The binder covers a mostly helical face of a GAT domain-containing protein from the spider Araneus ventricosus. Leucines and a tyrosine form an oily strip on this face, with a loop at one end and acidic side chains along its edge.

Target: MGKNMLQKLNRLRGTIRNRVTRLNKAAESYEPPATQEESEMILNQKLQNVSELKAQMKKLLADYLDLPDSTNLEETLEVIYNMEEEIEDLQVKFKILITKYCKAPNADNGPMTVHKPKLKIPDLPLPEFMGKYEEYK

Starting binder, a 92-residue minibinder: SEEMRKLRRFFRKAQRAVRRFERKGVNVDQMEDALEWMEDSLREGNLRQARYAALYLLIAMRGTIRRYPALFKGSEIEAYVEELERMYDDLQ

Folding the sequences together gives this model.
């Protein structure tokens, strides 16, 4: 019974590893489409995919910890930490690509726009009133 | 219990260490998640999970030092992590 759950979690970890690999290839081989708007849509979707991977890793860790006390998790925790580091690096790669291909001259005094790098909250939605500036002073 | 008291002492010192990493500007999200996990485990009396949360904290701190050696190698923060490692070994 405990071996079956451990095997299930190991398979899920492998699935997440494959997604990280595919997203890393997408970042390293990114070729911008014809328009900046298309680049923005694609790269923001990739960032959302990275955010989903972060959430999946957090749940995966919690599920490993619920395994029976006889399970030694020392190597597992090291693997999980390294995967979380890779996902953080992937997030940075896509933010760099956004800076490189999604810079637009038109987003100047808003507190946050899709064209600017996300610096503090990875999945914070854009303000609903982009044309209304509480900060325009 | 004695183990509980040792884990709570580790937790308080680990919180201080994480703030020191944060002041250097590095990402501490994994450390913060492990602190929350350790706190919840201690609140529930789940000492096994609290020990694994403490181990994950140490793994993350060492990974951060390894990634940014110019900031952390030989620093007061690394000495703090070494003390946390000794405290963890004492839990065994």
């Amino acid at each position: 019974m405990g071996k079956n759950m451990l095997q299930k979690l190991n398979r899920l970890r492998g699935t997440i590893r494959n997604r990280v690999t595919r997203l890393n290839k997408a970042a390293e081989s990114y070729e911008p489409p014809a328009t900046q708007e298309e680049s923005e849509m694609i790269l923001n979707q990739k960032l959302q995919n990275v955010s989903e991977l972060k959430a999946q890793m957090k749940k995966l860790l919690a599920d490993y910890l619920d395994l029976p006390d006889s399970t030694n998790l020392e190597e597992t925790l090291e693997v999980i930490y390294n995967m979380e580091e890779e996902i953080e690096d992937l997030q940075v790669k896509f933010k760099i690509l956004i800076t490189k291909y999604c810079k637009a001259p038109n987003a100047d005094n808003g507190p946050m726009t899709v064209h600017k790098p996300k610096l503090k909250i990875p999945d914070l939605p854009l303000p609903e009133f982009m044309g209304k500036y509480e900060e325009y002073k | 219990s004695e183990e509980m008291r040792k884990l709570r002492r580790f937790f308080r010192k680990a919180q201080r260490a994480v703030r020191r990493f944060e002041r250097k500007g590095v990402n501490v999200d994994q450390m913060e998640d492990a602190l929350e996990w350790m706190e919840d485990s201690l609140r529930e009396g789940n000492l096994r999970q609290a020990r694994y949360a403490a181990l994950y904290l140490l793994i993350a701190m060492r990974g951060t030092i390894r990634r940014y050696p110019a900031l952390f190698k030989g620093s007061e923060i690394e000495a703090y992590v070494e003390e946390l490692e000794r405290m963890y070994d004492d839990l065994q």

Every structure and outcome here is computed, and none comes from a laboratory measurement. Each step edits the working design, the best so far, and is compared with it. Edits always name binder residues.

Step 1. Would swapping the working design for the Q30->R/Y52->F variant improve predicted binding?

Result: No, it is a lateral change. On binder helix 2, R30 trades glutamine's hydrogen bond to target E84 for salt bridges to target E84 and E85. On helix 3, F52 lacks the hydroxyl that bonded to the backbone of target T71 and L73, and it leaves target L77. Gain and loss may cancel. Neither edit is kept.

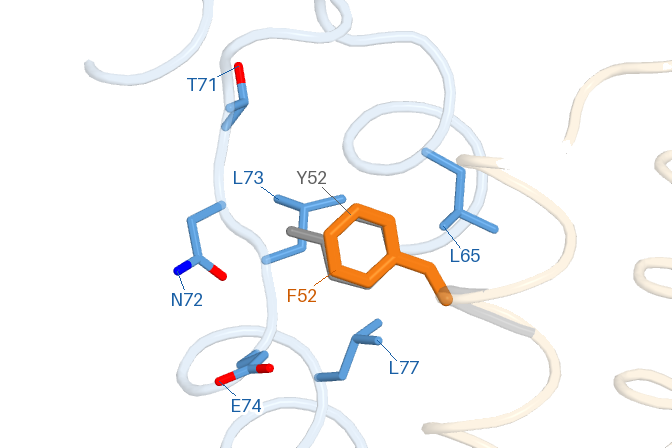
Y52->F near target L65, T71, L73 and L77, with the old side chain gray, the new one orange and target residues blue. Here and below, any dashes link polar atoms that lie close in one sampled model; only those that persist from model to model count as bonds in the text.

Step 2. Is the E2->R variant's predicted binding stronger or weaker?

Result: Neither; about equal. This helix 1 position has no lasting target contact with either charge, so E2 stays.

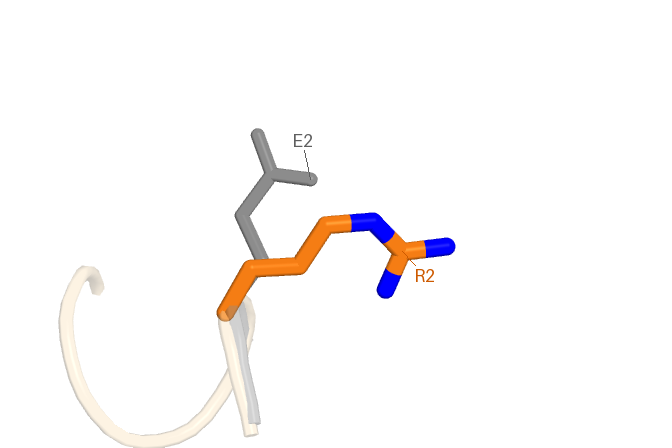
E2->R, with no target residue near enough to draw.

Step 3. Would the A60->L variant be expected to bind less well than the working design?

Result: Yes, less well. Both side chains rest against target Y81 from helix 3, but with leucine the binder shifts and its Q30 stops packing against target Y81 and E84. The extra bulk probably props the surfaces apart. A60 stays.

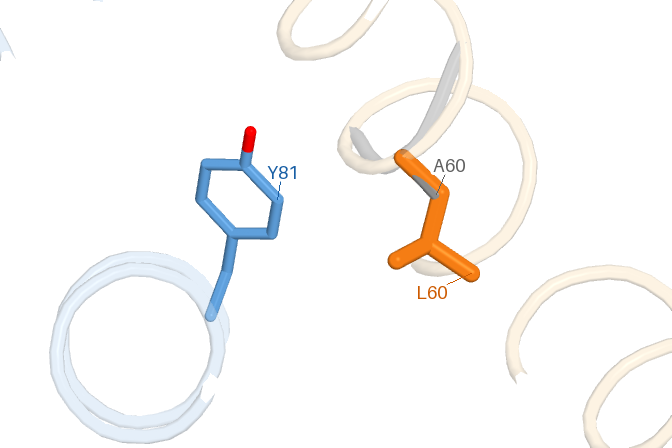
A60->L beside target Y81.

Step 4. What does D29->S/E85->Q do to the binder's predicted affinity?

Result: Raises it. Binder D29, on helix 2, sits near the like-charged target E88, while the neutral serine makes no steady contact. Binder position 85, on helix 4, has none before or after. Less repulsion could explain the gain, which comes despite lost hydrogen bonds from binder R48 and Q49, but the edits cannot be credited separately. Both enter the working design.

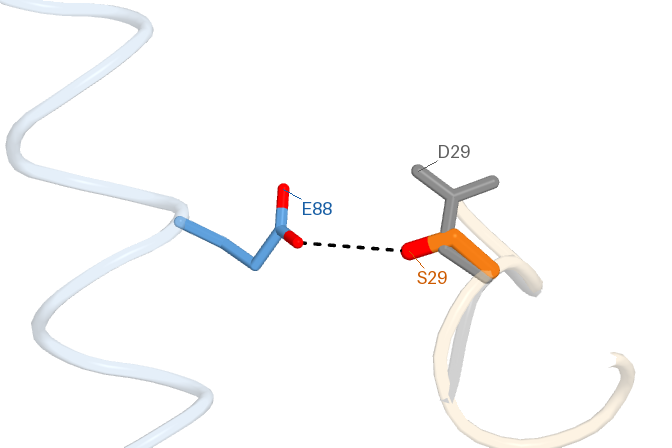
D29->S near target E88.

Step 5. Would Q49->N likely compromise the binder's modelled hold on the target?

Result: Unlikely; the hold is predicted to tighten. Glutamine on helix 3 lies against target L65, whereas the shorter asparagine only grazes it. The pose adjusts, but the contacts do not explain the gain. N49 is carried forward.

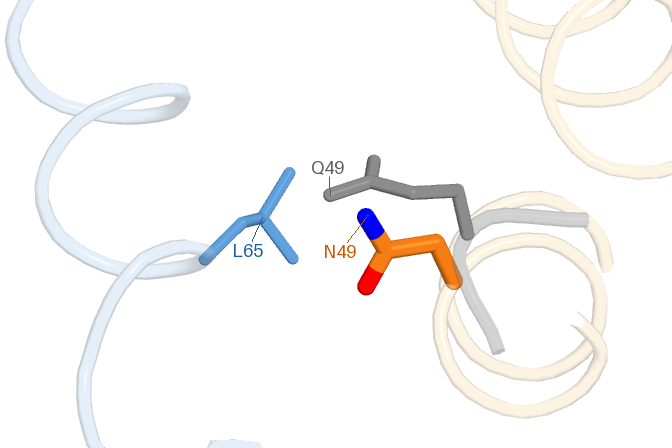
Q49->N beside target L65.

Step 6. Would trading the working design for the Y56->W variant improve predicted binding?

Result: No, it is a large setback. Y56, in the middle of helix 3, packs against target Y81 and hydrogen-bonds to target E84. Tryptophan touches more, including target L61, L77 and I80, but gives up that bond. Binder W37 also loses target L61, and binder D33 loses its salt bridge to target K58. The larger ring seems to displace its neighbors, and Y56 stays.

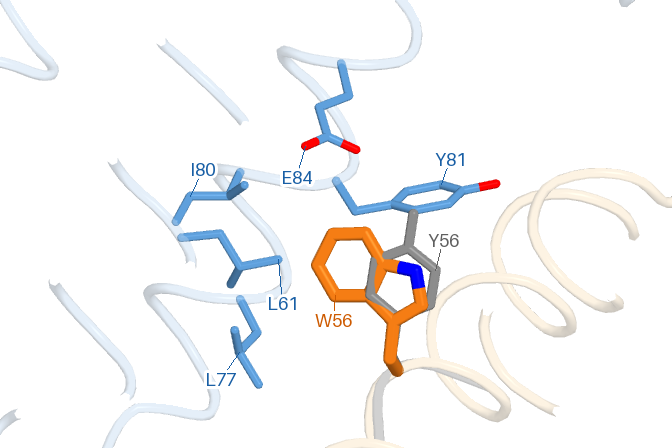
Y56->W among target L61, L77, I80, Y81 and E84.

Step 7. Is predicted binding stronger or weaker with R48->Y/R67->K?

Result: Weaker. These positions lie toward opposite ends of helix 3. R48 forms a salt bridge with target D69 and hydrogen-bonds to the backbone of target L65 and T71. Tyrosine still touches D69 and bonds to T71, but loses the other two links. K67 preserves arginine's salt bridges to target E85 and D89, so position 48 is the likelier cause. Both edits are dropped.

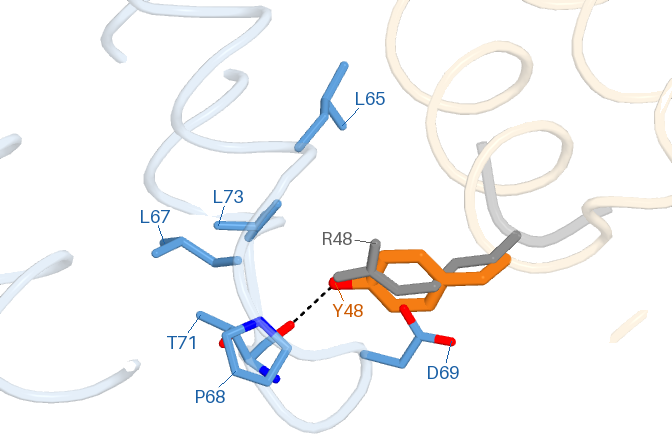
R48->Y by target L65, D69 and T71.

Step 8. Is the R67->Q variant predicted to bind less well than the working design?

Result: Yes, less well. Arginine pairs with target E85 and D89, while uncharged glutamine hardly reaches them. This acidic patch appears to need a positive partner, and R67 stays.

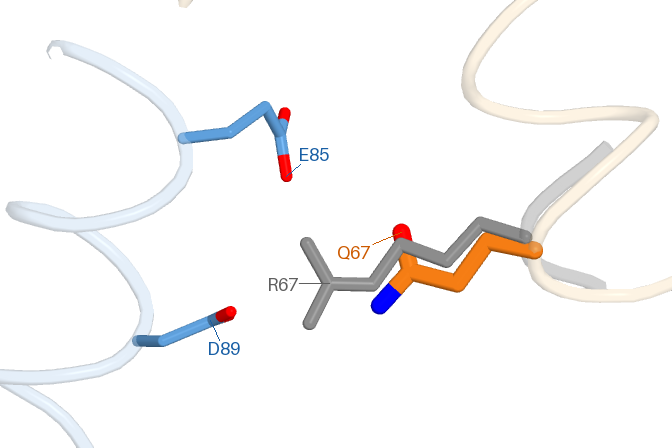
R67->Q opposite target E85 and D89.

Step 9. What does N27->Q/W37->H do to computed affinity?

Result: Lowers it sharply. N27, in a binder loop, hydrogen-bonds to target E88, which the longer glutamine merely brushes. On helix 2, W37 covers target L61 and L65, while the smaller, more polar histidine meets only target A62. Either loss could matter, and neither edit is kept.

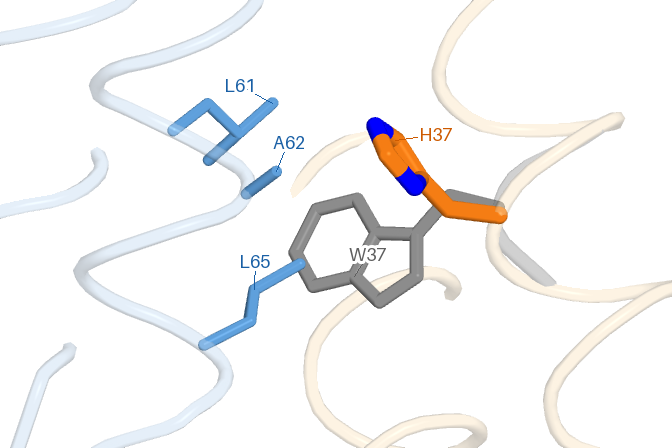
W37->H near target L61, A62 and L65.

Step 10. Would L55->E/R67->Q be expected to compromise the binder's hold?

Result: Yes, severely, and the model cannot place this variant reliably. In the working design, L55 on helix 3 packs against target E74 and L77, and R67 pairs with target E85 and D89. R67->Q alone costs less, so an acid facing both a leucine and another acid probably adds to the damage. The pair is discarded.

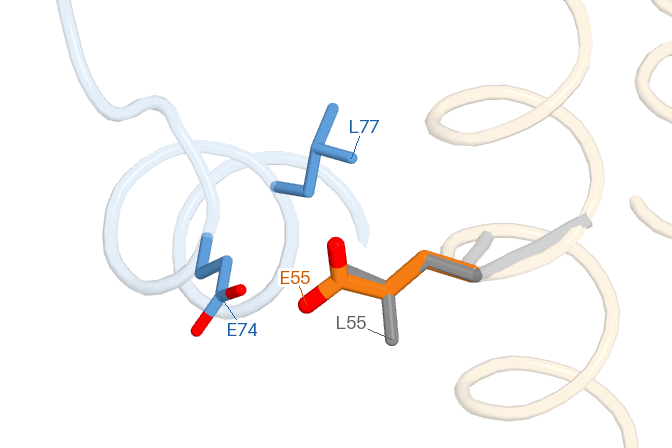
L55->E with target E74 and L77.

Step 11. Would replacing the working design with the Q30->I variant improve predicted binding?

Result: Yes, an improvement. Isoleucine keeps glutamine's packing against target Y81, E84 and E85 and adds target E88. Binder Y56 also gains contact with target L77 and I80 and a hydrogen bond to the backbone of target Y81. A branched, nonpolar side chain can lie against the carbon stems of glutamates, which may seat this region better. I30 joins the working design.

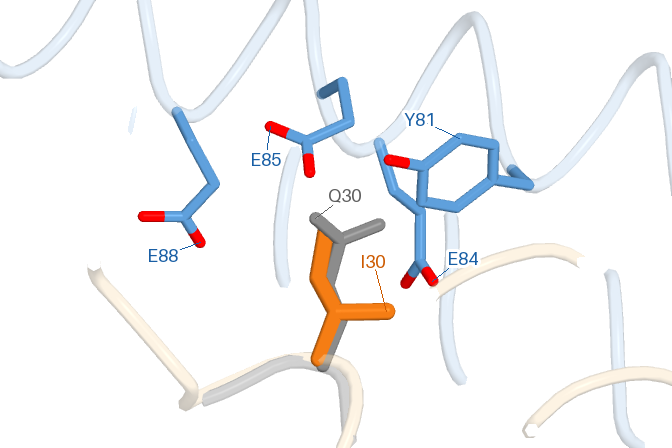
Q30->I among target Y81, E84, E85 and E88.

Step 12. Stronger or weaker: which describes the R67->K variant's predicted binding?

Result: Neither; about equal. Arginine now packs against target E85 and pairs with target D89. Lysine does both and also pairs with E85. Either positive side chain seems to serve, which further implicates R48->Y in step 7. R67 remains.

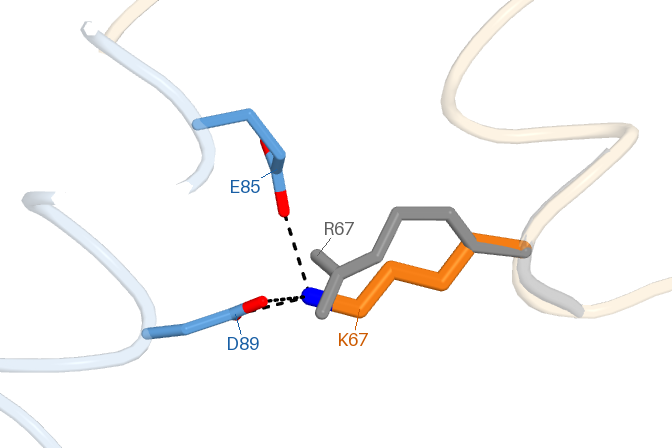
R67->K opposite target E85 and D89.

Step 13. Would the S29->E variant be expected to bind less well than the working design?

Result: No, about as well. In the current pose, serine hydrogen-bonds to target E88. Glutamate brings a like charge back beside E88, but also reaches target K54 for a salt bridge, perhaps offsetting the repulsion. An acid can evidently be tolerated here, though S29 stays.

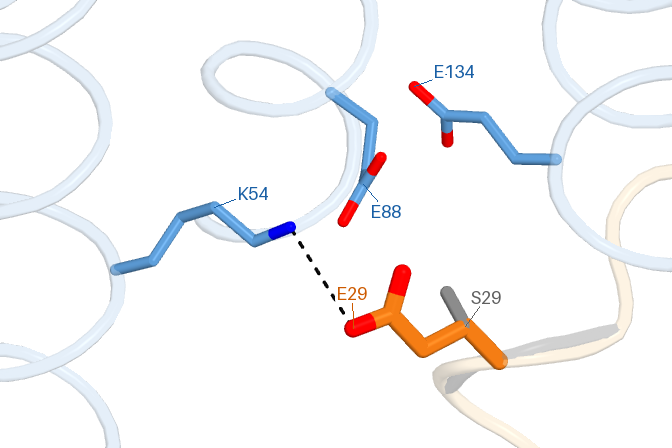
S29->E near target K54 and E88.

Step 14. What does L55->F do to predicted affinity?

Result: Nothing meaningful; it holds steady. Phenylalanine lies against target E74 and L77 just as leucine does, suggesting room for a larger nonpolar group but no reward. L55 is retained.

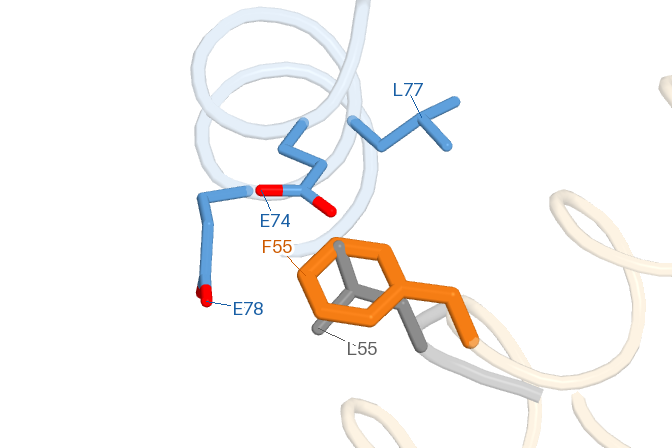
L55->F beside target E74, L77 and E78.

Step 15. Would W37->M/A60->F likely compromise the modelled hold?

Result: Yes, likely compromising it. Methionine keeps tryptophan's contact with target L61 but exchanges target L65 for A62. F60 extends beyond target Y81 to E85, while binder I30 loses both of those partners and binder S29 loses its bond to target E88. This resembles the apparent crowding in step 3, although either edit may contribute. Neither is kept.

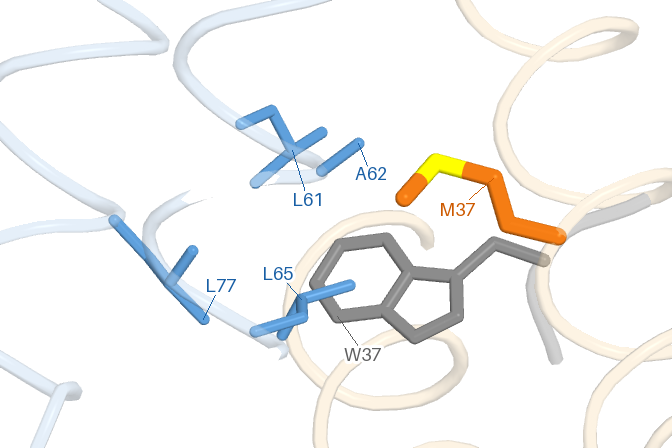
W37->M near target L61, A62 and L65.

Step 16. Would exchanging the working design for the N49->E variant improve predicted binding?

Result: No, it is a sideways move. Both side chains only skim target L65, and the new charge finds no partner. N49 stays.

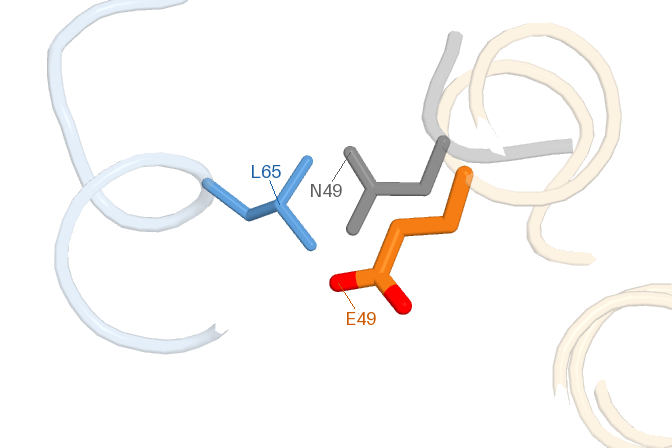
N49->E beside target L65.

Step 17. Is the E76->G variant's computed binding stronger or weaker?

Result: Neither; about equal. This helix 4 position makes no sustained contact with the target as glutamate or glycine, and E76 stays.

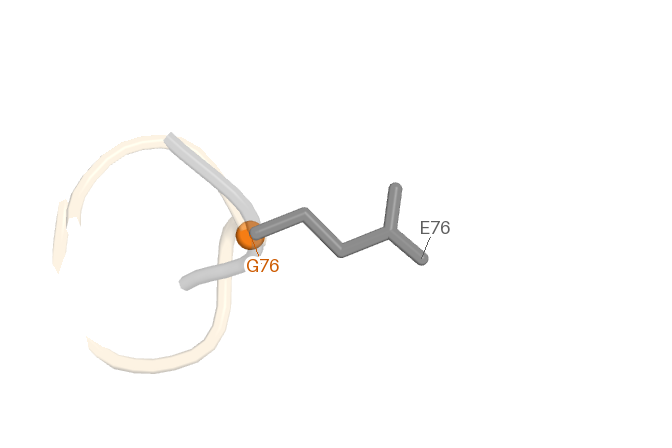
E76->G, with no target residue within drawing range.

The best design is the one from step 11, carrying D29->S/Q30->I/Q49->N/E85->Q. It is predicted to bind far better than the starting binder, and its interface is modelled with confidence.

Final binder: SEEMRKLRRFFRKAQRAVRRFERKGVNVSIMEDALEWMEDSLREGNLRNARYAALYLLIAMRGTIRRYPALFKGSEIEAYVEELQRMYDDLQ

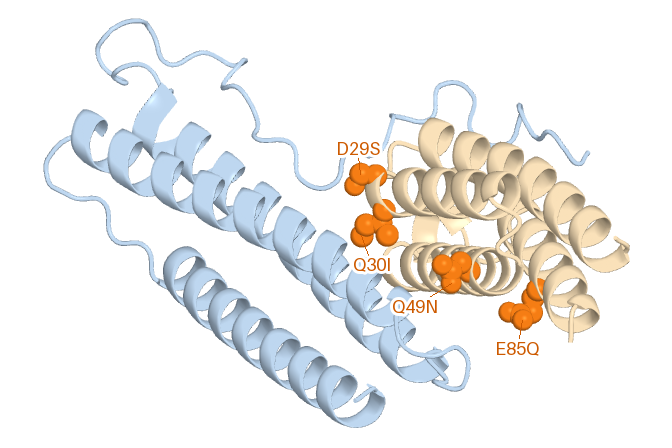
The final complex, with the target pale blue, the binder pale orange and the changed side chains as orange spheres.

Against this target, the predictions favor a closely fitted nonpolar center. Binder W37 covers target L61 and L65, leucine or phenylalanine at 55 meets target L77, and binder I30, Y56, I59 and A60 surround target Y81. Tyrosine suits 56, where it both packs and bonds to target E84. Binder Y52 similarly combines packing with bonds to the target's loop backbone, though it is never edited alone.

Around that center, the predictions favor positive charge facing the target's acids: arginine at binder 48 for target D69, and arginine or lysine at 67 for target E85 and D89. Binder N27 and S29 offer neutral hydrogen bonds to target E88, and binder D33 pairs with target K58. At binder 49, asparagine or glutamate fares better than glutamine.

The predictions discourage extra bulk at binder 56 or 60 and loss of the charge at 67. Judging from paired edits, they also caution against a smaller side chain at 37, tyrosine at 48, an acid at 55, and an acid at 29 that has no positive partner.